# A nanobody against a small heat shock protein domain

The starting design is a 118-residue nanobody that lies across the strands and neighbouring loops of an SHSP domain-containing protein from Acidobacteriota. All structures and outcomes here are computed, not measured, and real binding may differ.

Target sequence: MAFARWDPIRDLLAIQQRLAQFAPGPTGWVPPVDLHETAEQYILIAEVPGLQRDDLEIRLHDGHLVLSGVRREPPVACEQYHRIERGHGSFSRTFHLPLPVDADRIVADLRDGVLTISCPKSDSVSRRIQVK

Starting binder: QVQLVESGGGLVQPGGSLRLSCVDSRSYLDVLLANWYRQAPGKERELVAALFETGKTHYADSVKGRFTISRDNAKNTVYLQMRDLKPEDTAVYYCNLLFPGEEDGEPWGQGTQVTVSS

Here is the predicted structure of the unmutated complex.
Amino acid sequence: MAFARWDPIRDLLAIQQRLAQFAPGPTGWVPPVDLHETAEQYILIAEVPGLQRDDLEIRLHDGHLVLSGVRREPPVACEQYHRIERGHGSFSRTFHLPLPVDADRIVADLRDGVLTISCPKSDSVSRRIQVK
Amino acid sequence: QVQLVESGGGLVQPGGSLRLSCVDSRSYLDVLLANWYRQAPGKERELVAALFETGKTHYADSVKGRFTISRDNAKNTVYLQMRDLKPEDTAVYYCNLLFPGEEDGEPWGQGTQVTVSS
Repeated sequence: MAFARWDPIRDLLAIQQRLAQFAPGPTGWVPPVDLHETAEQYILIAEVPGLQRDDLEIRLHDGHLVLSGVRREPPVACEQYHRIERGHGSFSRTFHLPLPVDADRIVADLRDGVLTISCPKSDSVSRRIQVK
Repeated sequence: QVQLVESGGGLVQPGGSLRLSCVDSRSYLDVLLANWYRQAPGKERELVAALFETGKTHYADSVKGRFTISRDNAKNTVYLQMRDLKPEDTAVYYCNLLFPGEEDGEPWGQGTQVTVSS
């Protein structure tokens, strides 16, 4: 009886594919972010080096501030890599804002790879109603 | 159970076309980003196309002008239309959907193989 021929390259590729389906999600990078609160607003500061405005979206959804975007892979054609430490791909960061904010007054500034989002809390005008 | 299923791959000649489909068992798509990634043997998984909730699209430079990402909300399906396929497009293609509050992402599906013969 003849034994089946063994192909270790094919077997390693099959194992790699099986392991890939158990890996955590697709992004190798998410931006570092600080979220600050003052009496009047929330301030989010994100480090997004190399990203342009078109690479980012900011949404307010159900009391959550959502920052999403894409970090491009560098356009480098090379024969081999010696070290890869930078992540790339799509990302999302979601932040709960405990107090309501005025969506019409949210502003975002992208400067030198730092995104700053200012979210003013809603203006609540308290008035005493006089009974006449 | 939540399970992401890619389909539509196959063997094509250079210059050919394929349309990949991605269906998530979650019927109610409220997706921030719909993504297609690919991984060739021995290479890192790379982002090929992304579709923002707003309709804005993003493509890797290597596929720009040839690939189109889209979605059909009535069918809860995300598509990748690939045209003018080249041997370097040979890879396993993976769909990934980012939902609000899922910063770590979802587990990968099995992917769909695309092979472009030289």

Numbering runs sequentially along each chain, without an antibody scheme. In the binder's CDR2 loop, Phe52, Thr54 and Lys56 gather around target Glu57. Binder Asn35, Tyr37 and Leu98 meet the strand at target Ser90, while CDR3 reaches target Arg93 and Thr94. Each variant is built on the baseline, the best design so far, and compared with it.

## CDR2 and target Glu57

Swapping binder Phe52 to His and Thr54 to Tyr is a large loss for predicted binding. Phe52 rests against target Glu57, Gly69 and Val70, and Thr54 hydrogen-bonds to Glu57. The variant cannot be placed reliably. A smaller, more polar ring or a bulky tyrosine could each disturb this cluster.

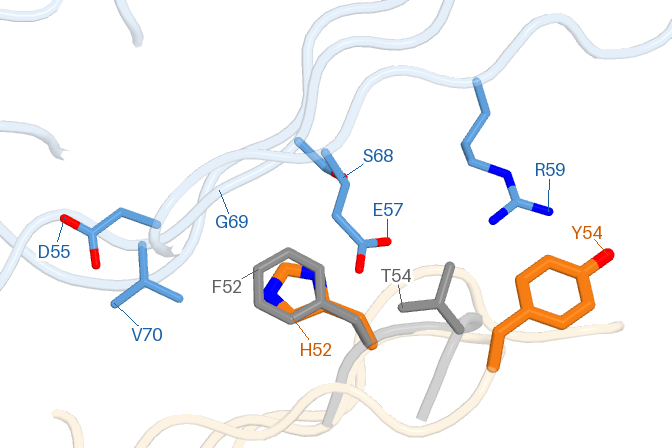
Phe52 to His and Thr54 to Tyr are overlaid on the baseline pose, with old side chains gray, new ones orange, and target residues, including Glu57 and Val70, blue. Each close-up shows one of several predicted models, with close polar atoms joined by dashes; only those that persist from model to model count as bonds in the text.

Consider Thr54 to Asp alone: modelled affinity is sharply lowered, again with no dependable pose. The likely cause is that a hydrogen-bond donor to target Glu57 becomes a carboxylate that repels it.

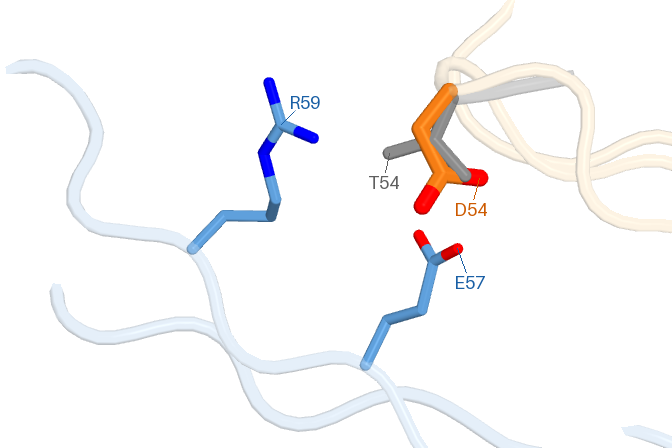
Thr54 to Asp is overlaid on the baseline pose beside target Glu57 and Arg59.

## Around target Ser90 and Gly25

The Leu33 to Ser form is predicted to perform worse than the baseline. Leucine grazes target Ser68, Gly69, Ser90 and Phe91, whereas serine brushes only Ser90. New contacts elsewhere do not compensate, suggesting that even loose nonpolar cover is useful here.

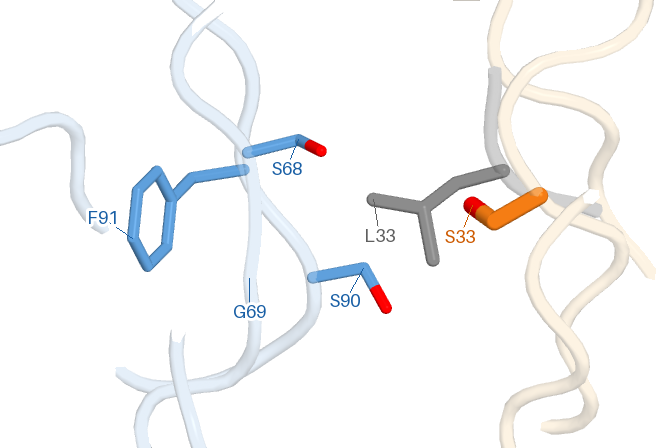
Leu33 to Ser is shown with target Ser68, Gly69, Ser90 and Phe91.

For Asp104 to Ala, computed binding is steady. A backbone hydrogen bond with target Gly25 gives way to contact with Gly28, and binder Tyr37 leaves target Pro26. The exchange appears even, and the baseline keeps Asp104.

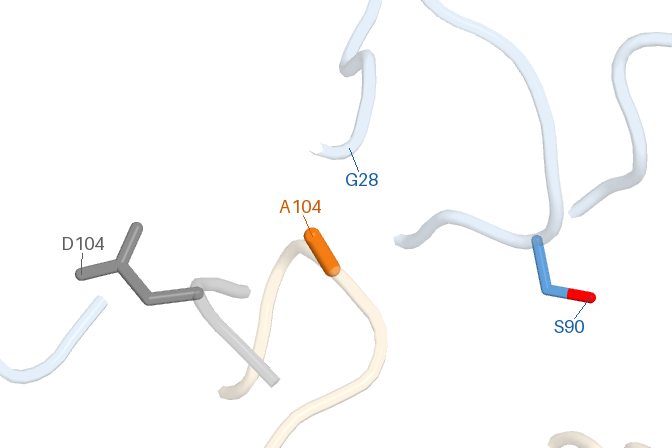
Asp104 to Ala is shown near target Gly28 and Ser90, with the old binder overlaid on the new pose.

Leu33 to Ser with Asn35 to Gln is predicted to be a strongly affinity-reducing change. No reliable pose emerges. Since Ser33 alone costs less, the longer glutamine probably adds harm by upsetting the hydrogen bond from Asn35 to target Ser90.

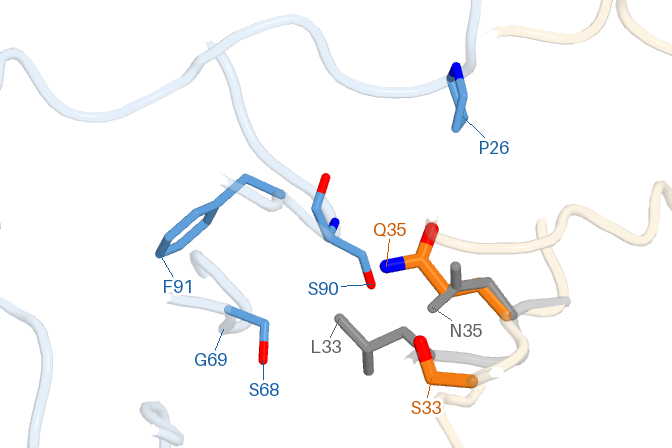
Leu33 to Ser and Asn35 to Gln are overlaid on the baseline pose near target Ser68, Ser90 and Phe91.

## The strand from target Glu57 to His61

With Asp30 to Ile and Leu32 to Thr, binding rises, per the model. Ile30 settles against target His61, which aspartate hardly reached, and Thr32 keeps the contact with target Val66. The backbone of binder Glu53 gains a hydrogen bond to target Glu57, although binder Lys56 loses its salt bridge there and Leu98 leaves target Ser90. Nonpolar cover of the histidine ring may explain the gain, but neither swap is isolated. Both enter the baseline.

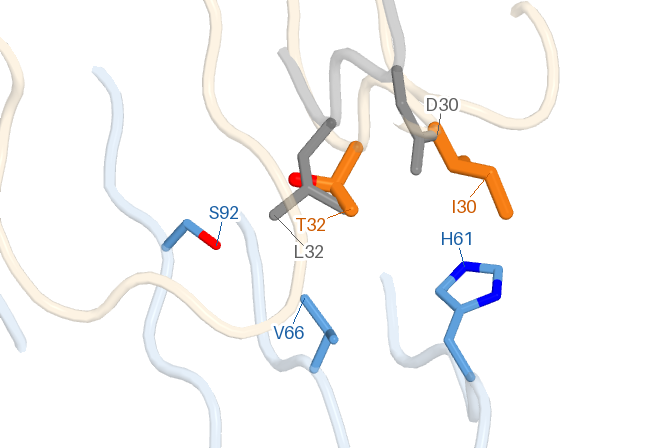
Asp30 to Ile and Leu32 to Thr are shown with target His61, Val66 and Ser92.

Ala50 to Gly with Thr54 to Lys is a large loss for modelled binding. Ala50 only skims target Val70, but Thr54 bonds to target Glu57 through both backbone and side chain and lies against Arg59. The variant has no trustworthy pose. Lysine may fit this niche poorly despite the nearby acid, and glycine may loosen the loop.

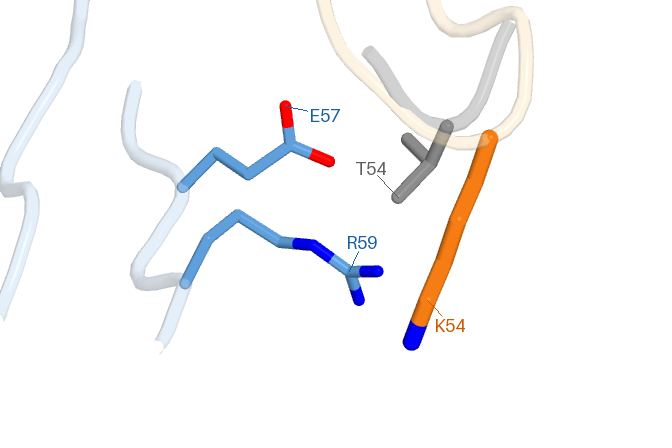
Thr54 to Lys is overlaid on the baseline pose beside target Glu57 and Arg59.

Consider Leu33 to Glu with Glu53 to Lys: expected affinity is greatly lowered, and the binder's placement becomes uncertain. Glu53 forms a salt bridge with target Arg59 and a hydrogen bond to His61, so lysine would face a like charge. Glu33 would also bring charge to where leucine covers target Ser90. Either could be responsible.

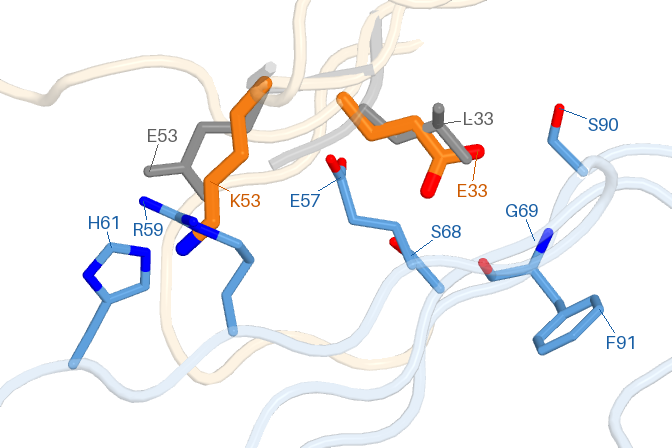
Leu33 to Glu and Glu53 to Lys are overlaid on the baseline pose near target Arg59, His61 and Ser90.

The form with Glu53 to Gly and Gly101 to Ile performs worse than the baseline in prediction. Gly53 gives up the bonds to target Arg59 and His61, and Ile101 finds no lasting partner, though the backbone of binder Pro100 gains a hydrogen bond to target Thr94. The missing salt bridge is a plausible, unproven cause.

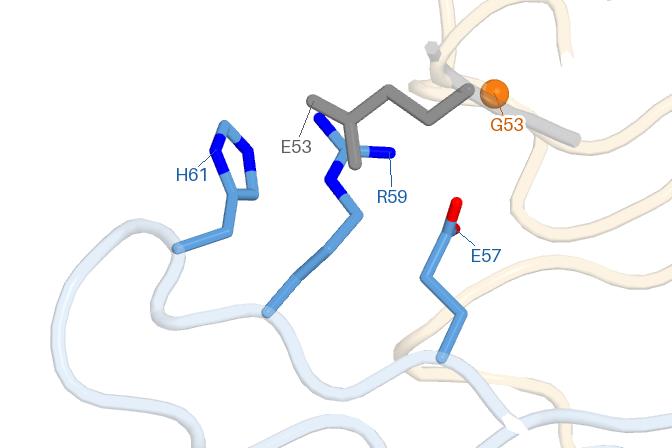
Glu53 to Gly is shown with target Glu57, Arg59 and His61.

## Target Val70 and the CDR3 edge

For Ala50 to Leu, predicted binding is about level. Leucine reaches target Val70 and Ser90, but binder Leu47 and Phe52 lose Val70, and binder Leu33 moves from Ser90 to Ser68. The added bulk seems mainly to redistribute contacts, and Ala50 stays.

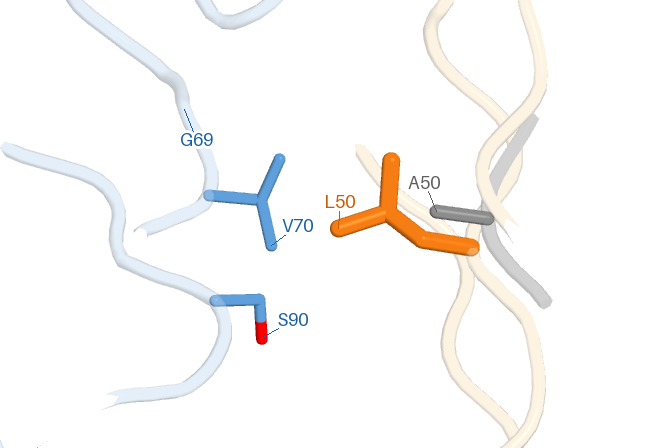
Ala50 to Leu is shown with target Gly69, Val70 and Ser90.

Gly101 to Ser is an affinity-neutral change in the model. Glycine lightly touches target Thr94 in this baseline, and serine makes no persistent contact, so little seems at stake. Binder Tyr59 and Leu98 gain contacts with target Arg72 and Ser90 respectively, but the swap is not retained.

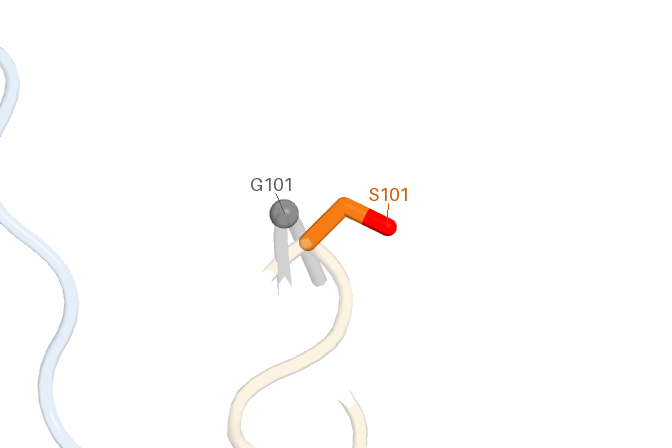
Gly101 to Ser is shown with the old binder overlaid on the new pose and no target residue near enough to draw.

With Pro100 to Leu, modelled binding rises. Both side chains lie against target His61, and the new contacts appear elsewhere: binder Thr32 hydrogen-bonds to target Ser92, Phe52 meets target Ser68, and Leu98 regains target Ser90. Releasing proline's backbone constraint may let the whole face seat better. Leu100 joins the baseline.

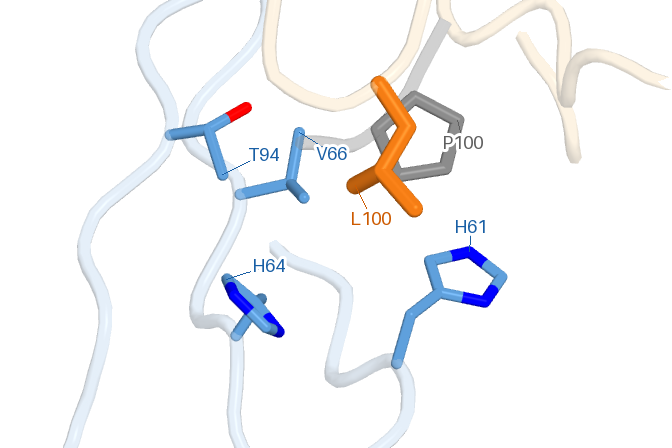
Pro100 to Leu is shown with target His61, His64, Val66 and Thr94.

## The rim at target Asp54

Lys56 to Arg is predicted to be binding-neutral. Both residues hydrogen-bond to the backbone of target Asp54 and Leu56. Arginine adds a salt bridge with target Glu57, perhaps offset as binder Phe52 loses target Ser68 and Val70. Lys56 remains.

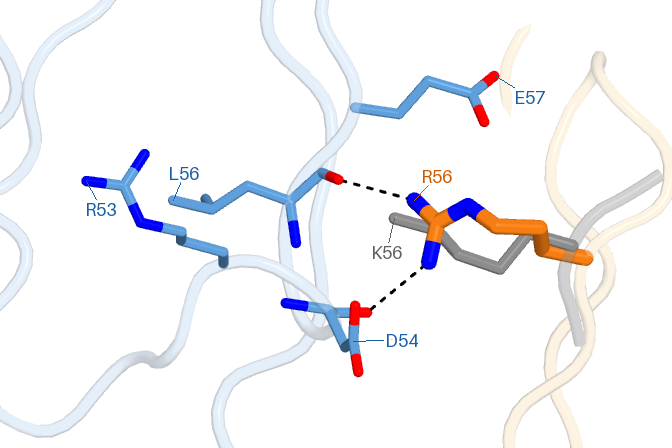
Lys56 to Arg is shown with target Asp54, Leu56 and Glu57.

## Across the strand face

Consider Leu98 to Gly: computed affinity is lowered. Leucine spans target Ser90, Phe91 and Ser92, while glycine holds none of them. Binder Leu33 picks up Phe91 and Ser92 but apparently cannot replace the missing nonpolar bulk.

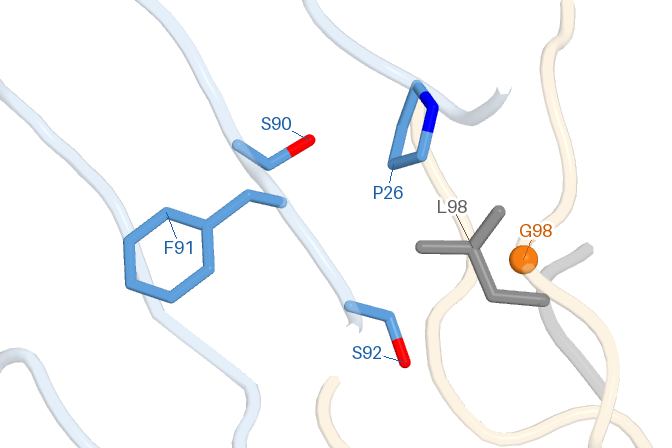
Leu98 to Gly is shown with target Pro26, Ser90, Phe91 and Ser92.

The form with Leu33 to Phe and Gly101 to Glu is expected to perform worse than the baseline. The ring extends contact from target Ser90 to Ser68, Gly69 and Phe91, yet binder Ile30 loses target His61, and Thr32 loses target Val66 and Ser92. Glu101 also lacks the backbone hydrogen bond that glycine now makes to target Thr94. The ring may displace its CDR1 neighbours, though the two swaps cannot be separated.

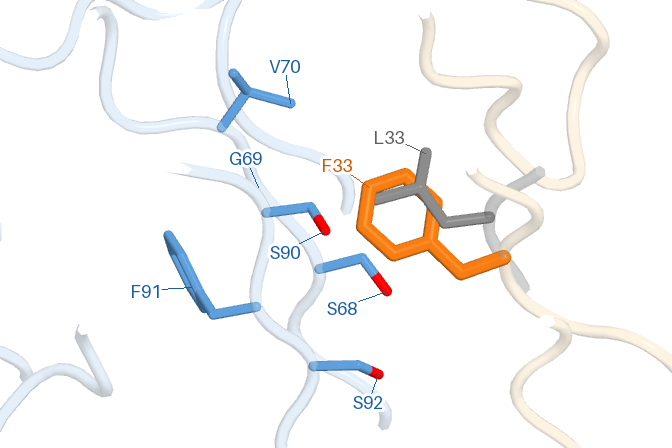
Leu33 to Phe is shown with target Ser68, Gly69, Ser90 and Phe91.

Thr32 to Gln with Glu103 to Trp is a strongly affinity-reducing change in the model. Gln32 keeps target Val66 but hydrogen-bonds to His61 instead of Ser92. Trp103 finds no stable contact where glutamate skimmed target Thr94. The pose shifts, and binder Ile30, Glu53 and Thr54 each lose a contact, suggesting that one or both larger side chains fit poorly.

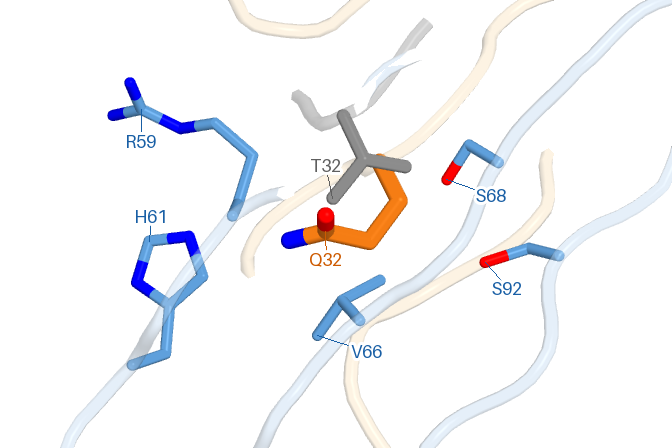
Thr32 to Gln is shown with target His61, Val66 and Ser92.

With Phe52 to Trp and Thr54 to Asp, predicted binding drops steeply, and no credible pose remains. Phe52 covers target Glu57, Ser68, Gly69 and Val70, where tryptophan might crowd. However, Asp54 beside target Glu57 was already very damaging alone, so this variant says little about tryptophan.

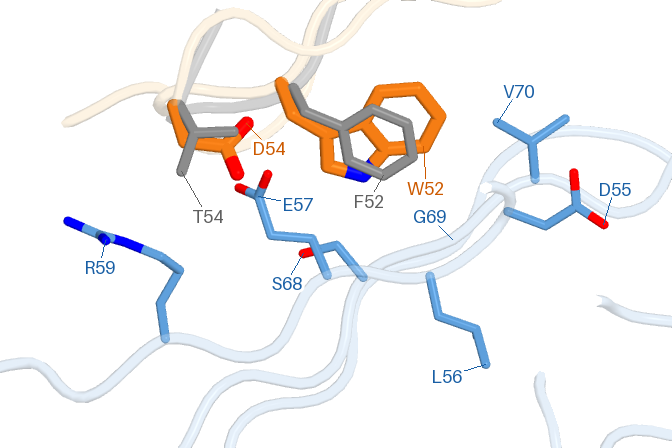
Phe52 to Trp and Thr54 to Asp are overlaid on the baseline pose near target Glu57, Arg59 and Val70.

For Leu33 to Met with Glu103 to Asp, computed binding is higher. Met33 lies against target Ser68 rather than Ser90. Where glutamate only brushed target Thr94, Asp103 hydrogen-bonds to its backbone and forms a salt bridge with target Arg93. Flexible methionine may fit without crowding, and the shorter acid may place its charge better, but their shares are unknown. Both are carried forward.

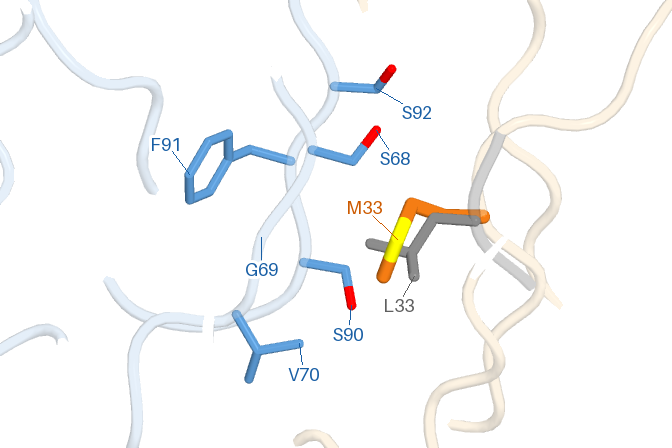
Leu33 to Met is shown with target Ser68, Val70, Ser90 and Ser92.

## The whole interface

This last variant is the best overall, predicted to bind far better than the start. It carries Asp30 to Ile, Leu32 to Thr, Leu33 to Met, Pro100 to Leu and Glu103 to Asp, and its interface is modelled with confidence.

Final binder: QVQLVESGGGLVQPGGSLRLSCVDSRSYLIVTMANWYRQAPGKERELVAALFETGKTHYADSVKGRFTISRDNAKNTVYLQMRDLKPEDTAVYYCNLLFLGEDDGEPWGQGTQVTVSS

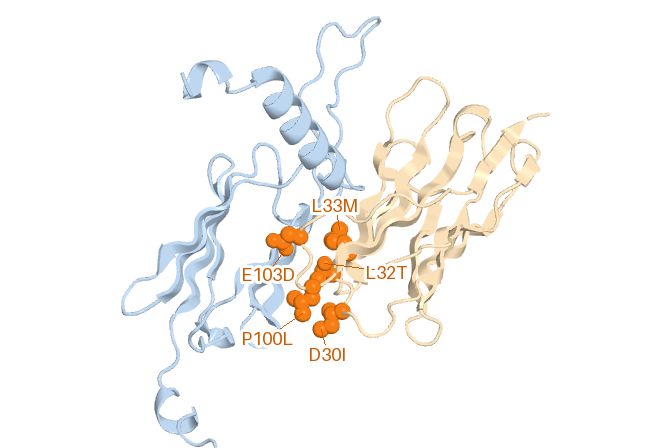
The final complex shows the target in pale blue and the binder in pale orange, with side chains that differ from the start as orange spheres.

The predictions favor a binder that preserves its CDR2 contacts: Phe52 over target Gly69 and Val70, acidic Glu53 facing target Arg59, the small hydroxyl-bearing Thr54 at target Glu57, and lysine or arginine at position 56 for the target backbone. Along the target's Ser90 strand, they favor hydrogen bonds from binder Asn35 and Tyr37 and the nonpolar bulk of Leu98.

Around that core, they favor aliphatic side chains at binder positions 30 and 100 against target His61, a compact threonine at 32, a flexible nonpolar residue at 33, and a short acid at 103 beside target Arg93, though several of these preferences rest on paired swaps. The clearest things to avoid are aspartate at 54 and the removal of nonpolar bulk at 33 or 98. Paired swaps also caution against losing the acid at 53, lengthening 32 or 35, or placing a ring or charge at 33.